Study guide: a nanobody on the helical face of a CopG-type protein

The target is a ribbon-helix-helix protein CopG domain-containing protein from Myxococcia, and the binder is a nanobody. Ribbon-helix-helix proteins commonly bind DNA. Every structure and every binding outcome here is computed, not measured at the bench. Residues are numbered sequentially along each chain shown, not by an antibody scheme.

Target sequence: MQIMNAGFEVDLDKEKILVDDHWYDRAELARLLTERLASMDYNIARLSAAVEHLDTTIKSLEEFTVRLTPEVAAQLRQTADKNQLPVGAVIREAVISYLVGAALSKLG

Starting nanobody: QVQLVESGGGLVQAGGSLRLSCAASGSISSFNAMGWYRQAPGKQRELVAVIGRYGIGFYADSVEGRSTISSDNAKNTVYLQLSSLKPEDTAVYYCNAIYYTLGGGLRVTAYWGQGTQVTVSS

The two are predicted to dock like this:
């Protein structure tokens, strides 16, 4: 089953948002919006919506702190290094995969 | 869309082992996770194991310590190894592929295989 979304797609690991087939972080969007305002470009409304959506998404994030054994921490760092990712990205992917995987047992 | 085909099921004696395979019609590296589920007659489908894109696996308590989920990206296949099989492991086992996005909240798409029967005799 596929769920269609007409809104913006966000990359939480890199804090970027997809606009018109290009990924932007907050600073890039702000700079681009400023340039478009100066030029009176017809795309200003879409860029403004993207800034607001990214800001809202980032502000909605919650933070948890966990303490891990040295063996588990080392494994996480190795996985992150192997994939050229921050450790937080590996943790986020693992947590979401578990929660989604568990939830799908009930949607059958 | 993606097609998933499970194989490796069958009749096994209690205490035995099986390796289930799930072959995908496309690259499995494009999914966020892949999982194995099972459903016995008259019971709710339950998670057996799920493996994320970076190789971290999670297991249901009922199979913890006697199961391994793994993937082979080159063969576009995910595996479930079950050992020390019990009659209560008897079920249809389903593979799925999971894709999610986070824009405007968590959105999930899952593609399911047809299932493979595992029967464990006492």
């Amino acid at each position: 089953m596929q769920i269609m979304n007409a809104g913006f797609e966000v990359d939480l690991d890199k804090e970027k948002i997809l606009v018109d087939d290009h990924w932007y972080d907050r600073a890039e969007l702000a700079r681009l919006l400023t340039e478009r305002l100066a030029s009176m470009d017809y795309n200003i409304a879409r860029l403004s919506a993207a800034v607001e959506h990214l800001d809202t998404t980032i502000k909605s994030l919650e933070e948890f702190t966990v303490r891990l054994t040295p063996e588990v921490a080392a494994q996480l760092r190795q996985t992150a290094d192997k994939n050229q990712l921050p450790v937080g990205a590996v943790i986020r992917e693992a947590v979401i995969s578990y929660l989604v995987g568990a939830a799908l047992s009930k949607l059958g | 869309q993606v097609q998933l085909v499970e194989s490796g099921g069958g009749l096994v004696q209690a205490g035995g082992s099986l390796r289930l395979s799930c072959a995908a019609s496309g690259s499995i590296s494009s999914f966020n996770a892949m999982g194995w589920y099972r459903q016995a007659p008259g019971k709710q489908r339950e998670l057996v194991a799920v493996i994320g894109r970076y190789g971290i696996g999670f297991y249901a308590d009922s199979v913890e310590g006697r199961s391994t989920i793994s993937s082979d990206n080159a063969k576009n296949t995910v595996y479930l190894q079950l050992s020390s099989l019990k009659p209560e492991d008897t079920a249809v086992y389903y593979c799925n592929a999971i894709y999610y996005t986070l824009g405007g909240g968590l959105r999930v798409t899952a593609y399911w295989g047809q299932g493979t029967q595992v029967t464990v005799s006492s």

The starting design sits mainly on target helices, on a stretch running from Glu93 to Ser105. From the binder's framework, Tyr37 hydrogen-bonds to the backbone of the target's Gly101 and packs on Leu104 and Ser105, while Trp112 also covers Leu104. In CDR2, binder Tyr54 lies against the target's Asn83, Leu85 and Glu93, and Phe58 against Ala94 and Tyr98. In CDR3, binder Ile98 packs on Val100 and Leu104, and Tyr100 on Ile96. The best design so far is called the reference. Each mutant is built from it and takes its place only if predicted to bind better.

1. Q: The mutant carries two CDR3 replacements, I98V and T109Y. What happens to predicted affinity? A: It stays about level, and the reference is kept. Binder Ile98 packs on the target's Val100 and Leu104, whereas Val98 keeps only Val100, plausibly because its side chain is shorter. Position 109 has no steady target contact with either residue. Binder Leu102 also loses its packing on the target's Ile96, yet the overall prediction hardly moves.

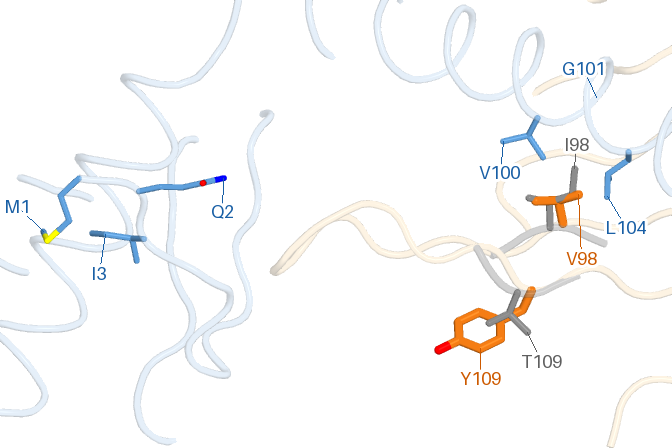
Close-up of I98V and T109Y, with the old side chains gray, the new ones orange and target residues Met1, Gln2, Ile3, Val100, Gly101 and Leu104 blue. These views use one predicted model apiece and draw its polar contacts as dashes; the text goes by what most predictions agree on, which may be fewer bonds.

2. Q: N32R in CDR1 is combined with Y100W in CDR3. Does the modelled interaction strengthen or weaken? A: It gets stronger, and this mutant becomes the reference. Asn32 only grazes the target's Glu93 and Ser97, while Arg32 forms a salt bridge with Glu93, as opposite charges allow. Tyr100 packs on Ile96; the larger Trp100 covers Glu93, Ile96 and Ser97. Binder Arg53 exchanges a backbone hydrogen bond to Glu93 for side-chain packing and a salt bridge. The two replacements arrive together, so their shares of the gain are unknown.

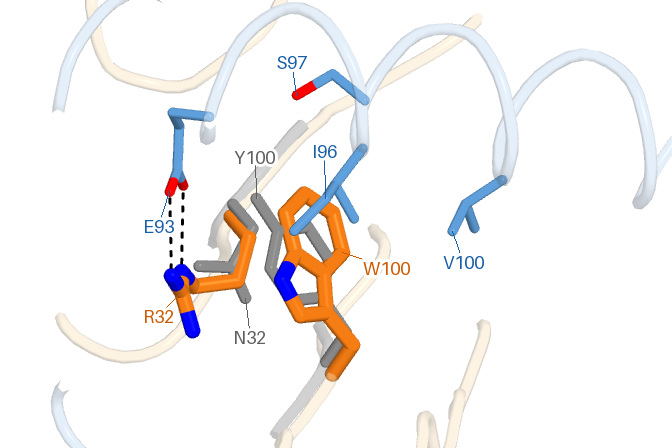
Close-up of Y100W and N32R with target residues Glu93, Ile96, Ser97 and Val100.

3. Q: Two neighbors in CDR2 change, through G52D and R53Y. Where does computed binding go? A: Down, by a large margin, so the reference stands. Before the change, Gly52 lightly touches the target's Ser97, and Arg53 packs on Glu93 and pairs with its charge. The mutant's placement is too uncertain for new contacts to be read. One likely reason is charge: the pair removes a positive side chain and adds a negative one close to the acidic Glu93.

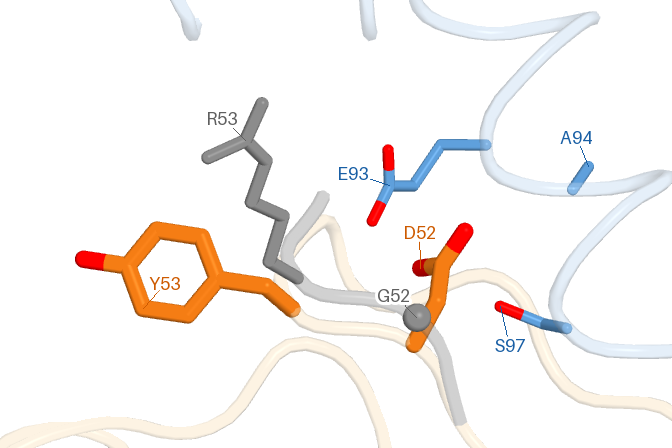
Close-up of G52D and R53Y with target residues Glu93, Ala94 and Ser97.

4. Q: In CDR3, I98F is paired with G103K. Is a gain or a loss predicted? A: A gain, and both replacements are carried forward. Ile98 packs on the target's Val100 and Leu104; the bigger, aromatic Phe98 also covers Ser97 and Gly101. Gly103 offers only a backbone hydrogen bond to the target's His53, whereas Lys103 packs on Glu9 and forms a salt bridge with it. Binder Trp100 adds a hydrogen bond to Ser97 and packing on Val100. Some framework packing, by Tyr37 on Leu104 and Leu47 on Gly101, is given up. The added coverage probably helps, but neither replacement can be credited alone.

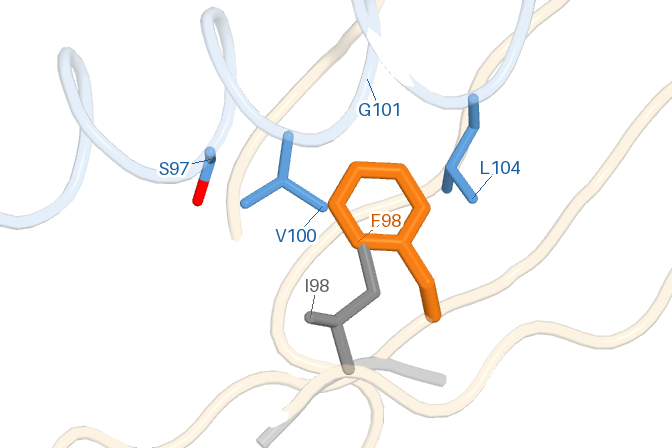
Close-up of I98F with target residues Ser97, Val100, Gly101 and Leu104.

5. Q: V50L and I56W in CDR2 join F98S in CDR3. How does the mutant compare with the reference? A: Its predicted affinity falls, so the reference remains. The CDR2 replacements actually extend their contacts: Leu50 keeps the target's Tyr98 and adds Gly101, and Trp56 keeps Ala94 and adds Ser97. Phe98, however, covers Ser97, Val100, Gly101 and Leu104, while Ser98 merely brushes Val100 and Leu104. A small polar side chain is probably a poor substitute there, though the other replacements may share in the loss.

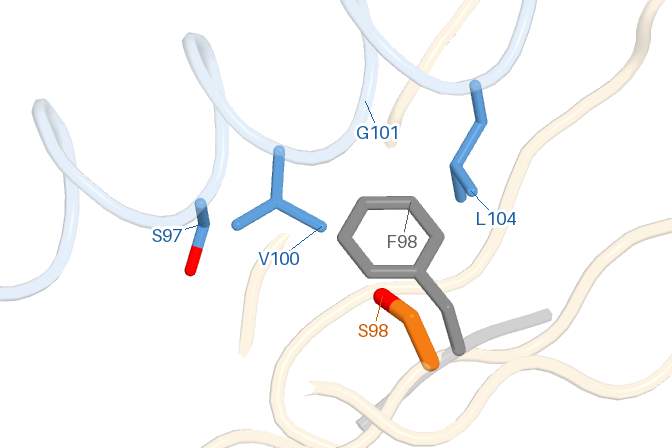
Close-up of F98S with target residues Ser97, Val100, Gly101 and Leu104.

6. Q: The mutant has Y54M in CDR2 and V108I in CDR3. What does the model predict? A: A large loss, leaving the reference in place. Tyr54 packs on the target's Asn83, Leu85 and Glu93; Met54 keeps all of these and adds Val90. Val108 packs on Val100 and Leu104, but Ile108 holds only Val100. Binder Arg53 also stops packing on Glu93. These shifts look too modest to explain so large a drop.

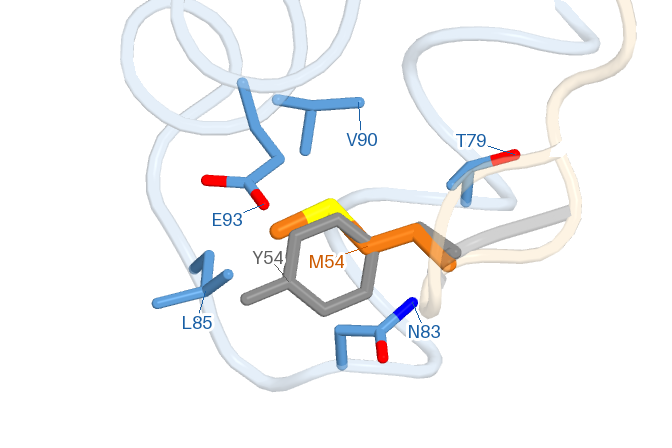
Close-up of Y54M with target residues Thr79, Asn83, Leu85, Val90 and Glu93.

7. Q: Y54M and V108I appear again, now with G104E in CDR3. Does the modelled interaction change much? A: It becomes much weaker than the reference, which is retained. In the reference, Tyr54 packs on the target's Asn83, Leu85 and Glu93, Val108 on Val100 and Leu104, and Gly104 just meets Asn5. The mutant has no dependable modelled position, so its contacts stay unknown. Since Y54M and V108I already come with a large predicted loss without G104E, the new glutamate cannot be singled out.

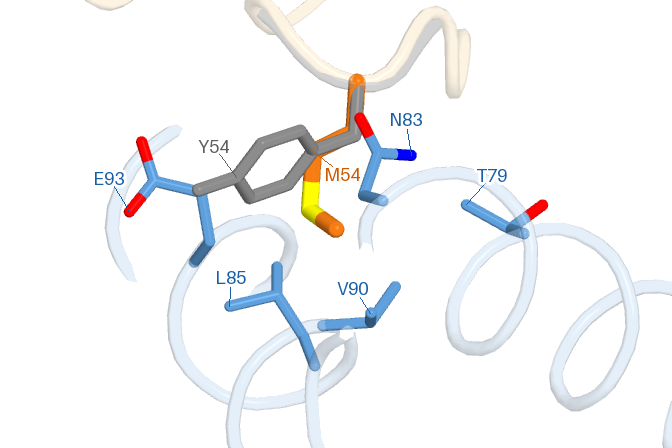
Close-up of Y54M, laid onto the earlier design's pose, with target residues Thr79, Asn83, Leu85, Val90 and Glu93.

8. Q: R32N in CDR1 and F98I in CDR3 return two positions to their starting residues. Which way does computed binding move? A: It goes down, and the reference keeps Arg32 and Phe98. Arg32 has a salt bridge with the target's Glu93, but Asn32 only skims Glu93 and Ser97. Phe98 spans Ser97, Val100, Gly101 and Leu104, while Ile98 packs on Leu104 alone. Arg53 loses its salt bridge with Glu93 too. Losing charge pairing and aromatic coverage together is a likely cause, despite new packing from binder Ala33, Tyr37 and Leu47.

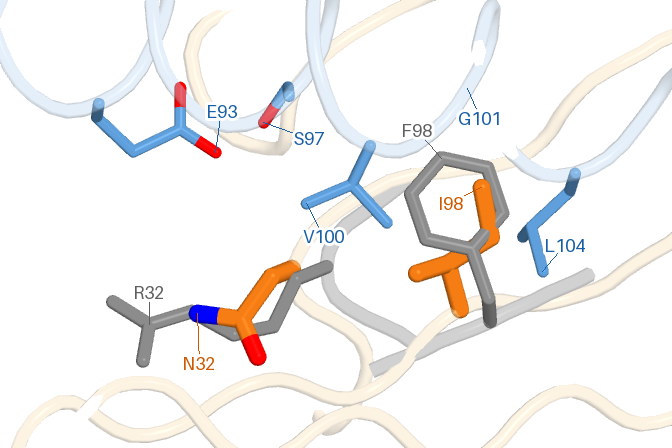
Close-up of F98I and R32N with target residues Glu93, Ser97, Val100, Gly101 and Leu104.

9. Q: Y54N in CDR2 is combined with W100Y in CDR3. Is predicted affinity higher or lower? A: Far lower, so neither replacement is kept. Tyr54 packs on the target's Asn83, Leu85 and Glu93. Trp100 packs on Glu93, Ile96 and Val100 and hydrogen-bonds to Ser97. The model does not settle on a reliable arrangement for the mutant. Both new side chains are smaller than the ones they replace, so lost coverage is a reasonable suspect.

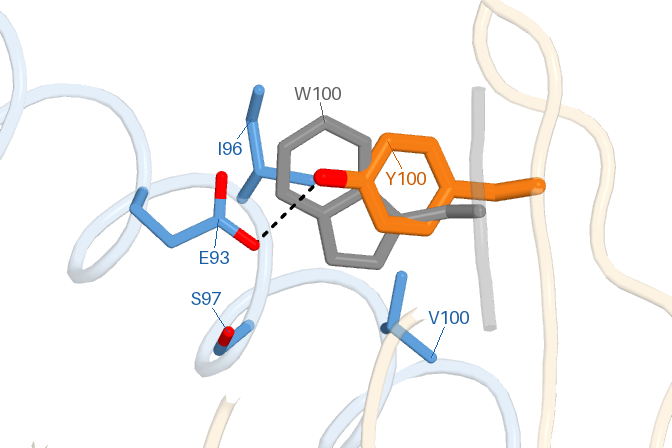
Close-up of W100Y with target residues Glu93, Ile96, Ser97 and Val100.

10. Q: G52T and Y54W both enlarge side chains in CDR2. Does the mutant displace the reference? A: No; a predicted loss leaves the reference unchanged. Gly52 barely reaches the target's Ser97, while Thr52 packs on Ala94. Trp54 keeps Tyr54's contacts with Asn83, Leu85 and Glu93 and adds Thr79 and Val90. Elsewhere, binder Leu47 loses Tyr98 and Arg53 loses its packing on Glu93. Those losses may outweigh the local gains, which suggests that more bulk here is not enough by itself.

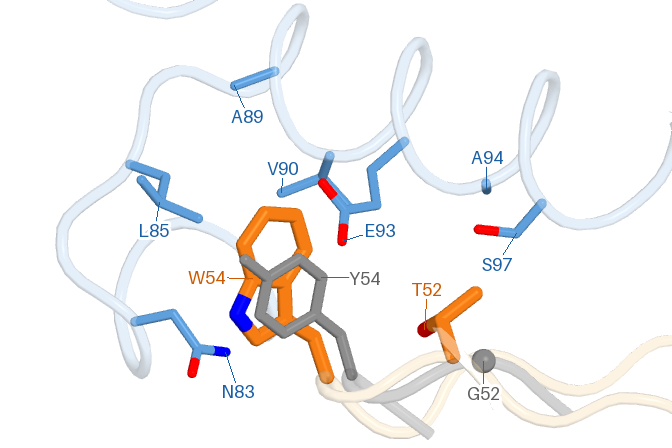
Close-up of Y54W and G52T with target residues Asn83, Leu85, Ala89, Val90, Glu93, Ala94 and Ser97.

11. Q: Two CDR3 positions change, by W100F and L106G. What becomes of the modelled interaction? A: It gets far weaker, and the reference holds. Trp100 packs on the target's Glu93, Ile96 and Val100 and hydrogen-bonds to Ser97; Phe100 makes no steady target contact at all. Phenylalanine is aromatic but smaller than tryptophan, which may be part of the reason. Position 106 has no steady target contact before or after, though its replacement could still matter indirectly.

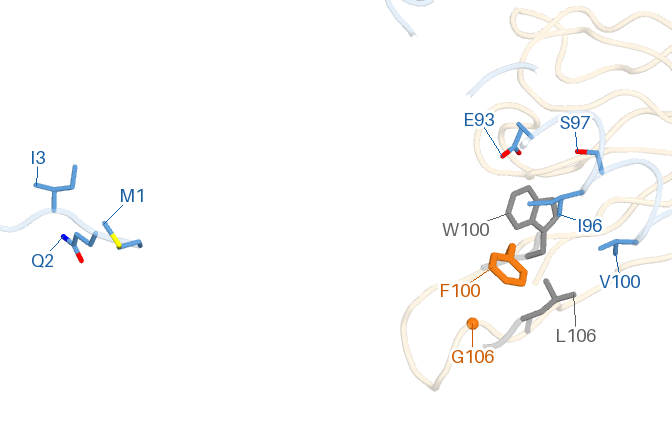
Close-up of W100F and L106G with target residues Met1, Gln2, Ile3, Glu93, Ile96, Ser97 and Val100.

12. Q: Three CDR2 replacements come together: G52N, Y54M and F58L. What is the predicted result? A: Computed binding goes up, and the mutant becomes the new reference. Gly52 scarcely meets the target's Ser97; Asn52 lightly touches Glu93, Ala94 and Ser97. Met54 gives up Tyr54's packing on Leu85, keeps Asn83 and Glu93, and adds Thr79 and Val90. Leu58 retains Phe58's packing on Ala94 and Tyr98. Binder Leu47, Val50 and Ile56 gain packing on Gly101, Ser97 and Thr79 respectively, while Arg53 loses both its packing and its salt bridge with Glu93. Broader nonpolar packing may compensate, but the contacts do not show which replacement matters most.

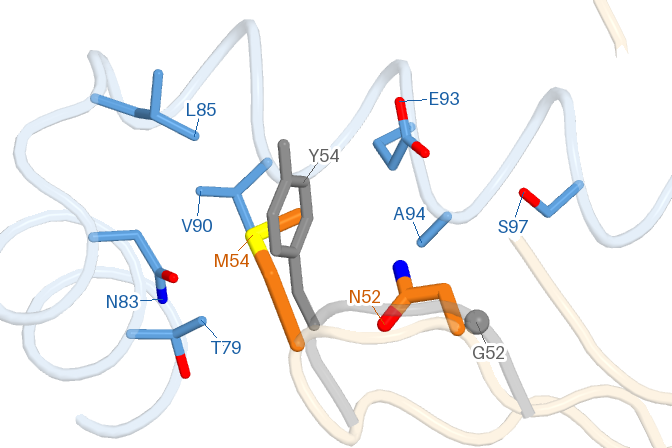
Close-up of Y54M and G52N with target residues Thr79, Asn83, Leu85, Val90, Glu93, Ala94 and Ser97.

13. Q: N52K in CDR2 is tried with F98L in CDR3. Does predicted affinity rise or fall? A: It falls steeply, so Asn52 and Phe98 stay. Asn52 has only light contact with the target's Glu93, Ala94 and Ser97, whereas Phe98 packs on Ser97, Val100, Gly101 and Leu104. No trustworthy placement emerges for the mutant. Leucine is nonpolar like phenylalanine but lacks the aromatic ring, which may contribute; the share due to Lys52 is unknown.

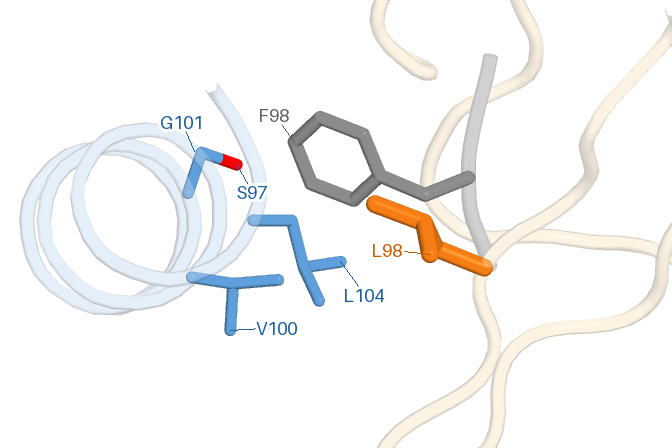
Close-up of F98L with target residues Ser97, Val100, Gly101 and Leu104.

14. Q: The same two positions now receive N52D and F98P. How does this mutant fare? A: A large loss is predicted, and the reference is untouched. The contacts at stake are Asn52's light touches on the target's Glu93, Ala94 and Ser97, and Phe98's packing on Ser97, Val100, Gly101 and Leu104. The mutant's pose is too unsure to show what replaces them. Asp52 puts negative charge near the acidic Glu93, a plausible handicap, but the loss of Phe98 is tested at the same time.

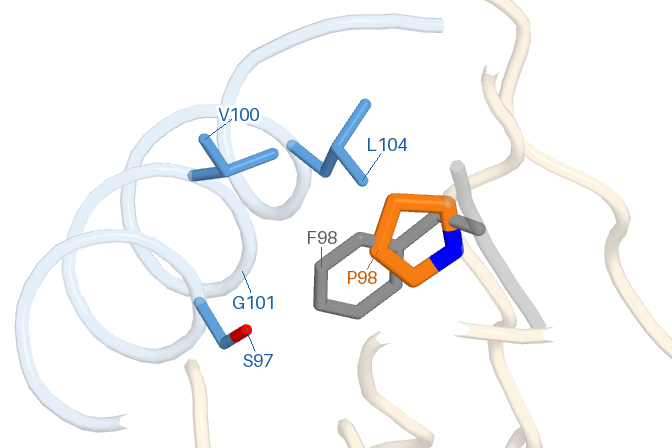
Close-up of F98P, laid onto the earlier design's pose, with target residues Ser97, Val100, Gly101 and Leu104.

15. Q: L58D in CDR2 is joined by A110G in CDR3. What happens to computed binding? A: It drops sharply, so the reference is kept. Leu58 packs on the target's Ala94 and Tyr98, and Ala110 packs on Leu104. The model cannot place the mutant with confidence. A charged aspartate is probably ill suited to a spot where leucine makes nonpolar contact, although A110G also removes a small nonpolar side chain.

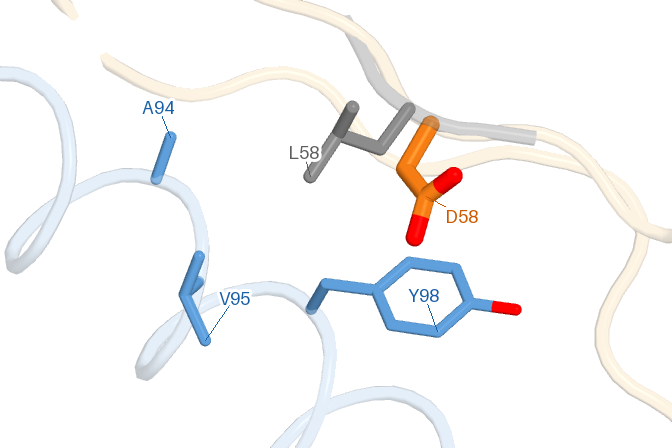
Close-up of L58D, laid onto the earlier design's pose, with target residues Ala94, Val95 and Tyr98.

16. Q: R32N, N52G and F98I restore starting residues in all three CDRs. Is the mutant stronger or weaker than the reference? A: Weaker, by prediction, and none of the three is adopted. Arg32's salt bridge with the target's Glu93 gives way to a faint touch from Asn32 on Glu93 and Ser97. Asn52's light contacts vanish with Gly52. Phe98's coverage of Ser97, Val100, Gly101 and Leu104 shrinks to Leu104 under Ile98. Met54 gains Leu85, but Trp100 loses Val100. Reduced charge pairing and coverage likely contribute together.

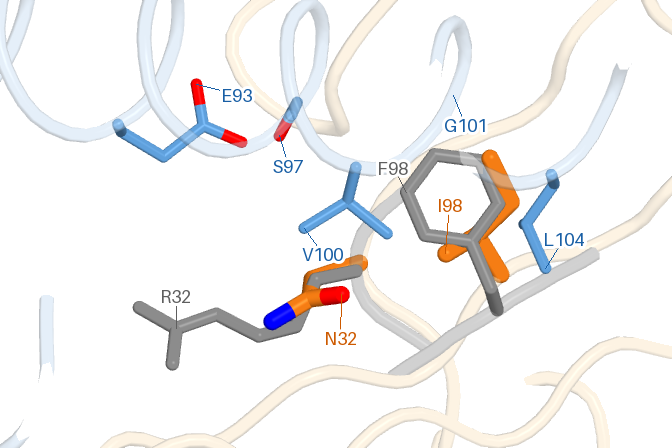
Close-up of F98I and R32N with target residues Glu93, Ser97, Val100, Gly101 and Leu104.

17. Q: W100H and L106Y are placed together in CDR3. Which way does the prediction go? A: Strongly downward, so the reference survives. Trp100 packs on the target's Glu93, Ile96 and Val100 and hydrogen-bonds to Ser97, while Leu106 only glances against Val100. How the mutant would sit remains unresolved. Histidine is smaller and more polar than tryptophan, a likely disadvantage at this position, but L106Y may also play a part.

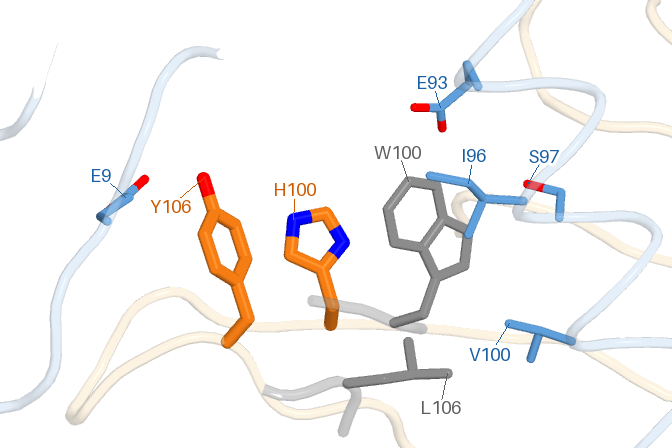
Close-up of W100H and L106Y, laid onto the earlier design's pose, with target residues Glu9, Glu93, Ile96, Ser97 and Val100.

18. Q: Y59E in CDR2 is paired with G104A in CDR3. Does either direction win? A: Neither; computed binding is about the same, and the reference stays. Tyr59 and Glu59 both make only slight contact with the target's Tyr98. Gly104 has no steady target contact, and Ala104 merely grazes Met4. With so little interface altered, a nearly flat prediction is unsurprising.

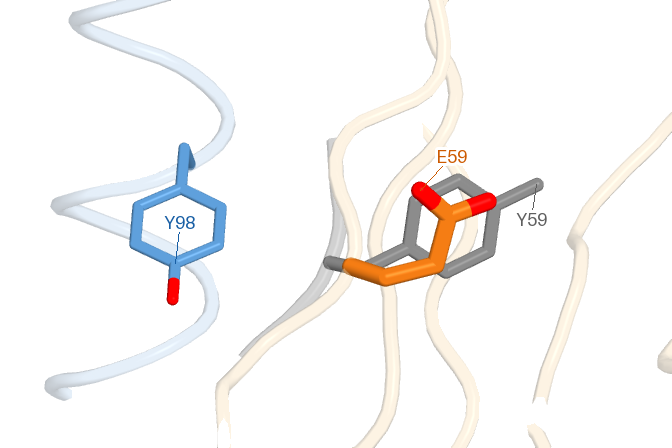
Close-up of Y59E with target residue Tyr98.

The overall best is the mutant from question 12, which carries N32R, G52N, Y54M, F58L, I98F, Y100W and G103K relative to the start. Its predicted gain over the starting design is large, and its modelled interface is moderately confident.

Final nanobody: QVQLVESGGGLVQAGGSLRLSCAASGSISSFRAMGWYRQAPGKQRELVAVINRMGIGLYADSVEGRSTISSDNAKNTVYLQLSSLKPEDTAVYYCNAFYWTLKGGLRVTAYWGQGTQVTVSS

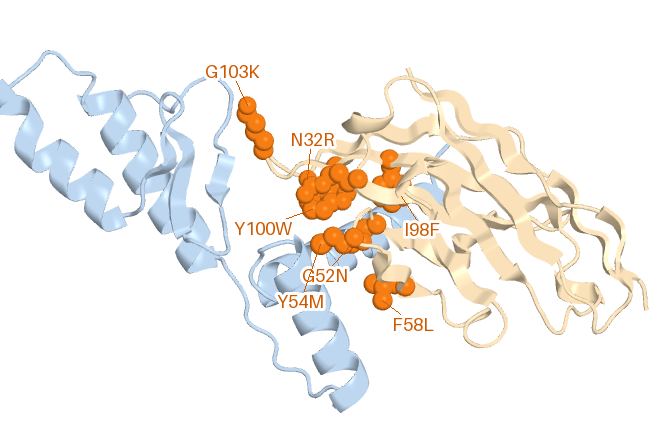
The whole final complex, with the target pale blue, the binder pale orange and the side chains that differ from the start shown as orange spheres.

What does this target want from a binder? The predictions favor broad, mostly nonpolar coverage of its helical face, with positive charge near its acidic residues. At binder position 100, tryptophan is the favored residue: mutants with tyrosine, phenylalanine or histidine in its place all fall far behind, though each carries a second replacement. At position 98, phenylalanine covers the target's Ser97, Val100, Gly101 and Leu104 best, and mutants that swap it for serine, isoleucine, leucine or proline all lose predicted affinity, again in company.

For charge, Arg32 pairs with the target's Glu93, and Lys103 lies against Glu9. Acidic residues near Glu93 are best avoided, since both mutants with Asp52 do much worse, though never with that replacement alone. In CDR2, position 58 suits a nonpolar side chain against Ala94 and Tyr98, and aspartate there looks risky. Position 54 depends on its surroundings: methionine appears in the best design beside Asn52 and Leu58, yet also in two much weaker mutants that share V108I. Keeping Val108 is therefore the cautious choice, not a proven rule. The framework residues Tyr37, Leu47 and Trp112 support the same helical surface and are never varied here. Finally, extra contacts alone are a poor guide, because the mutant with Trp54 gains local packing and is still predicted to bind less well.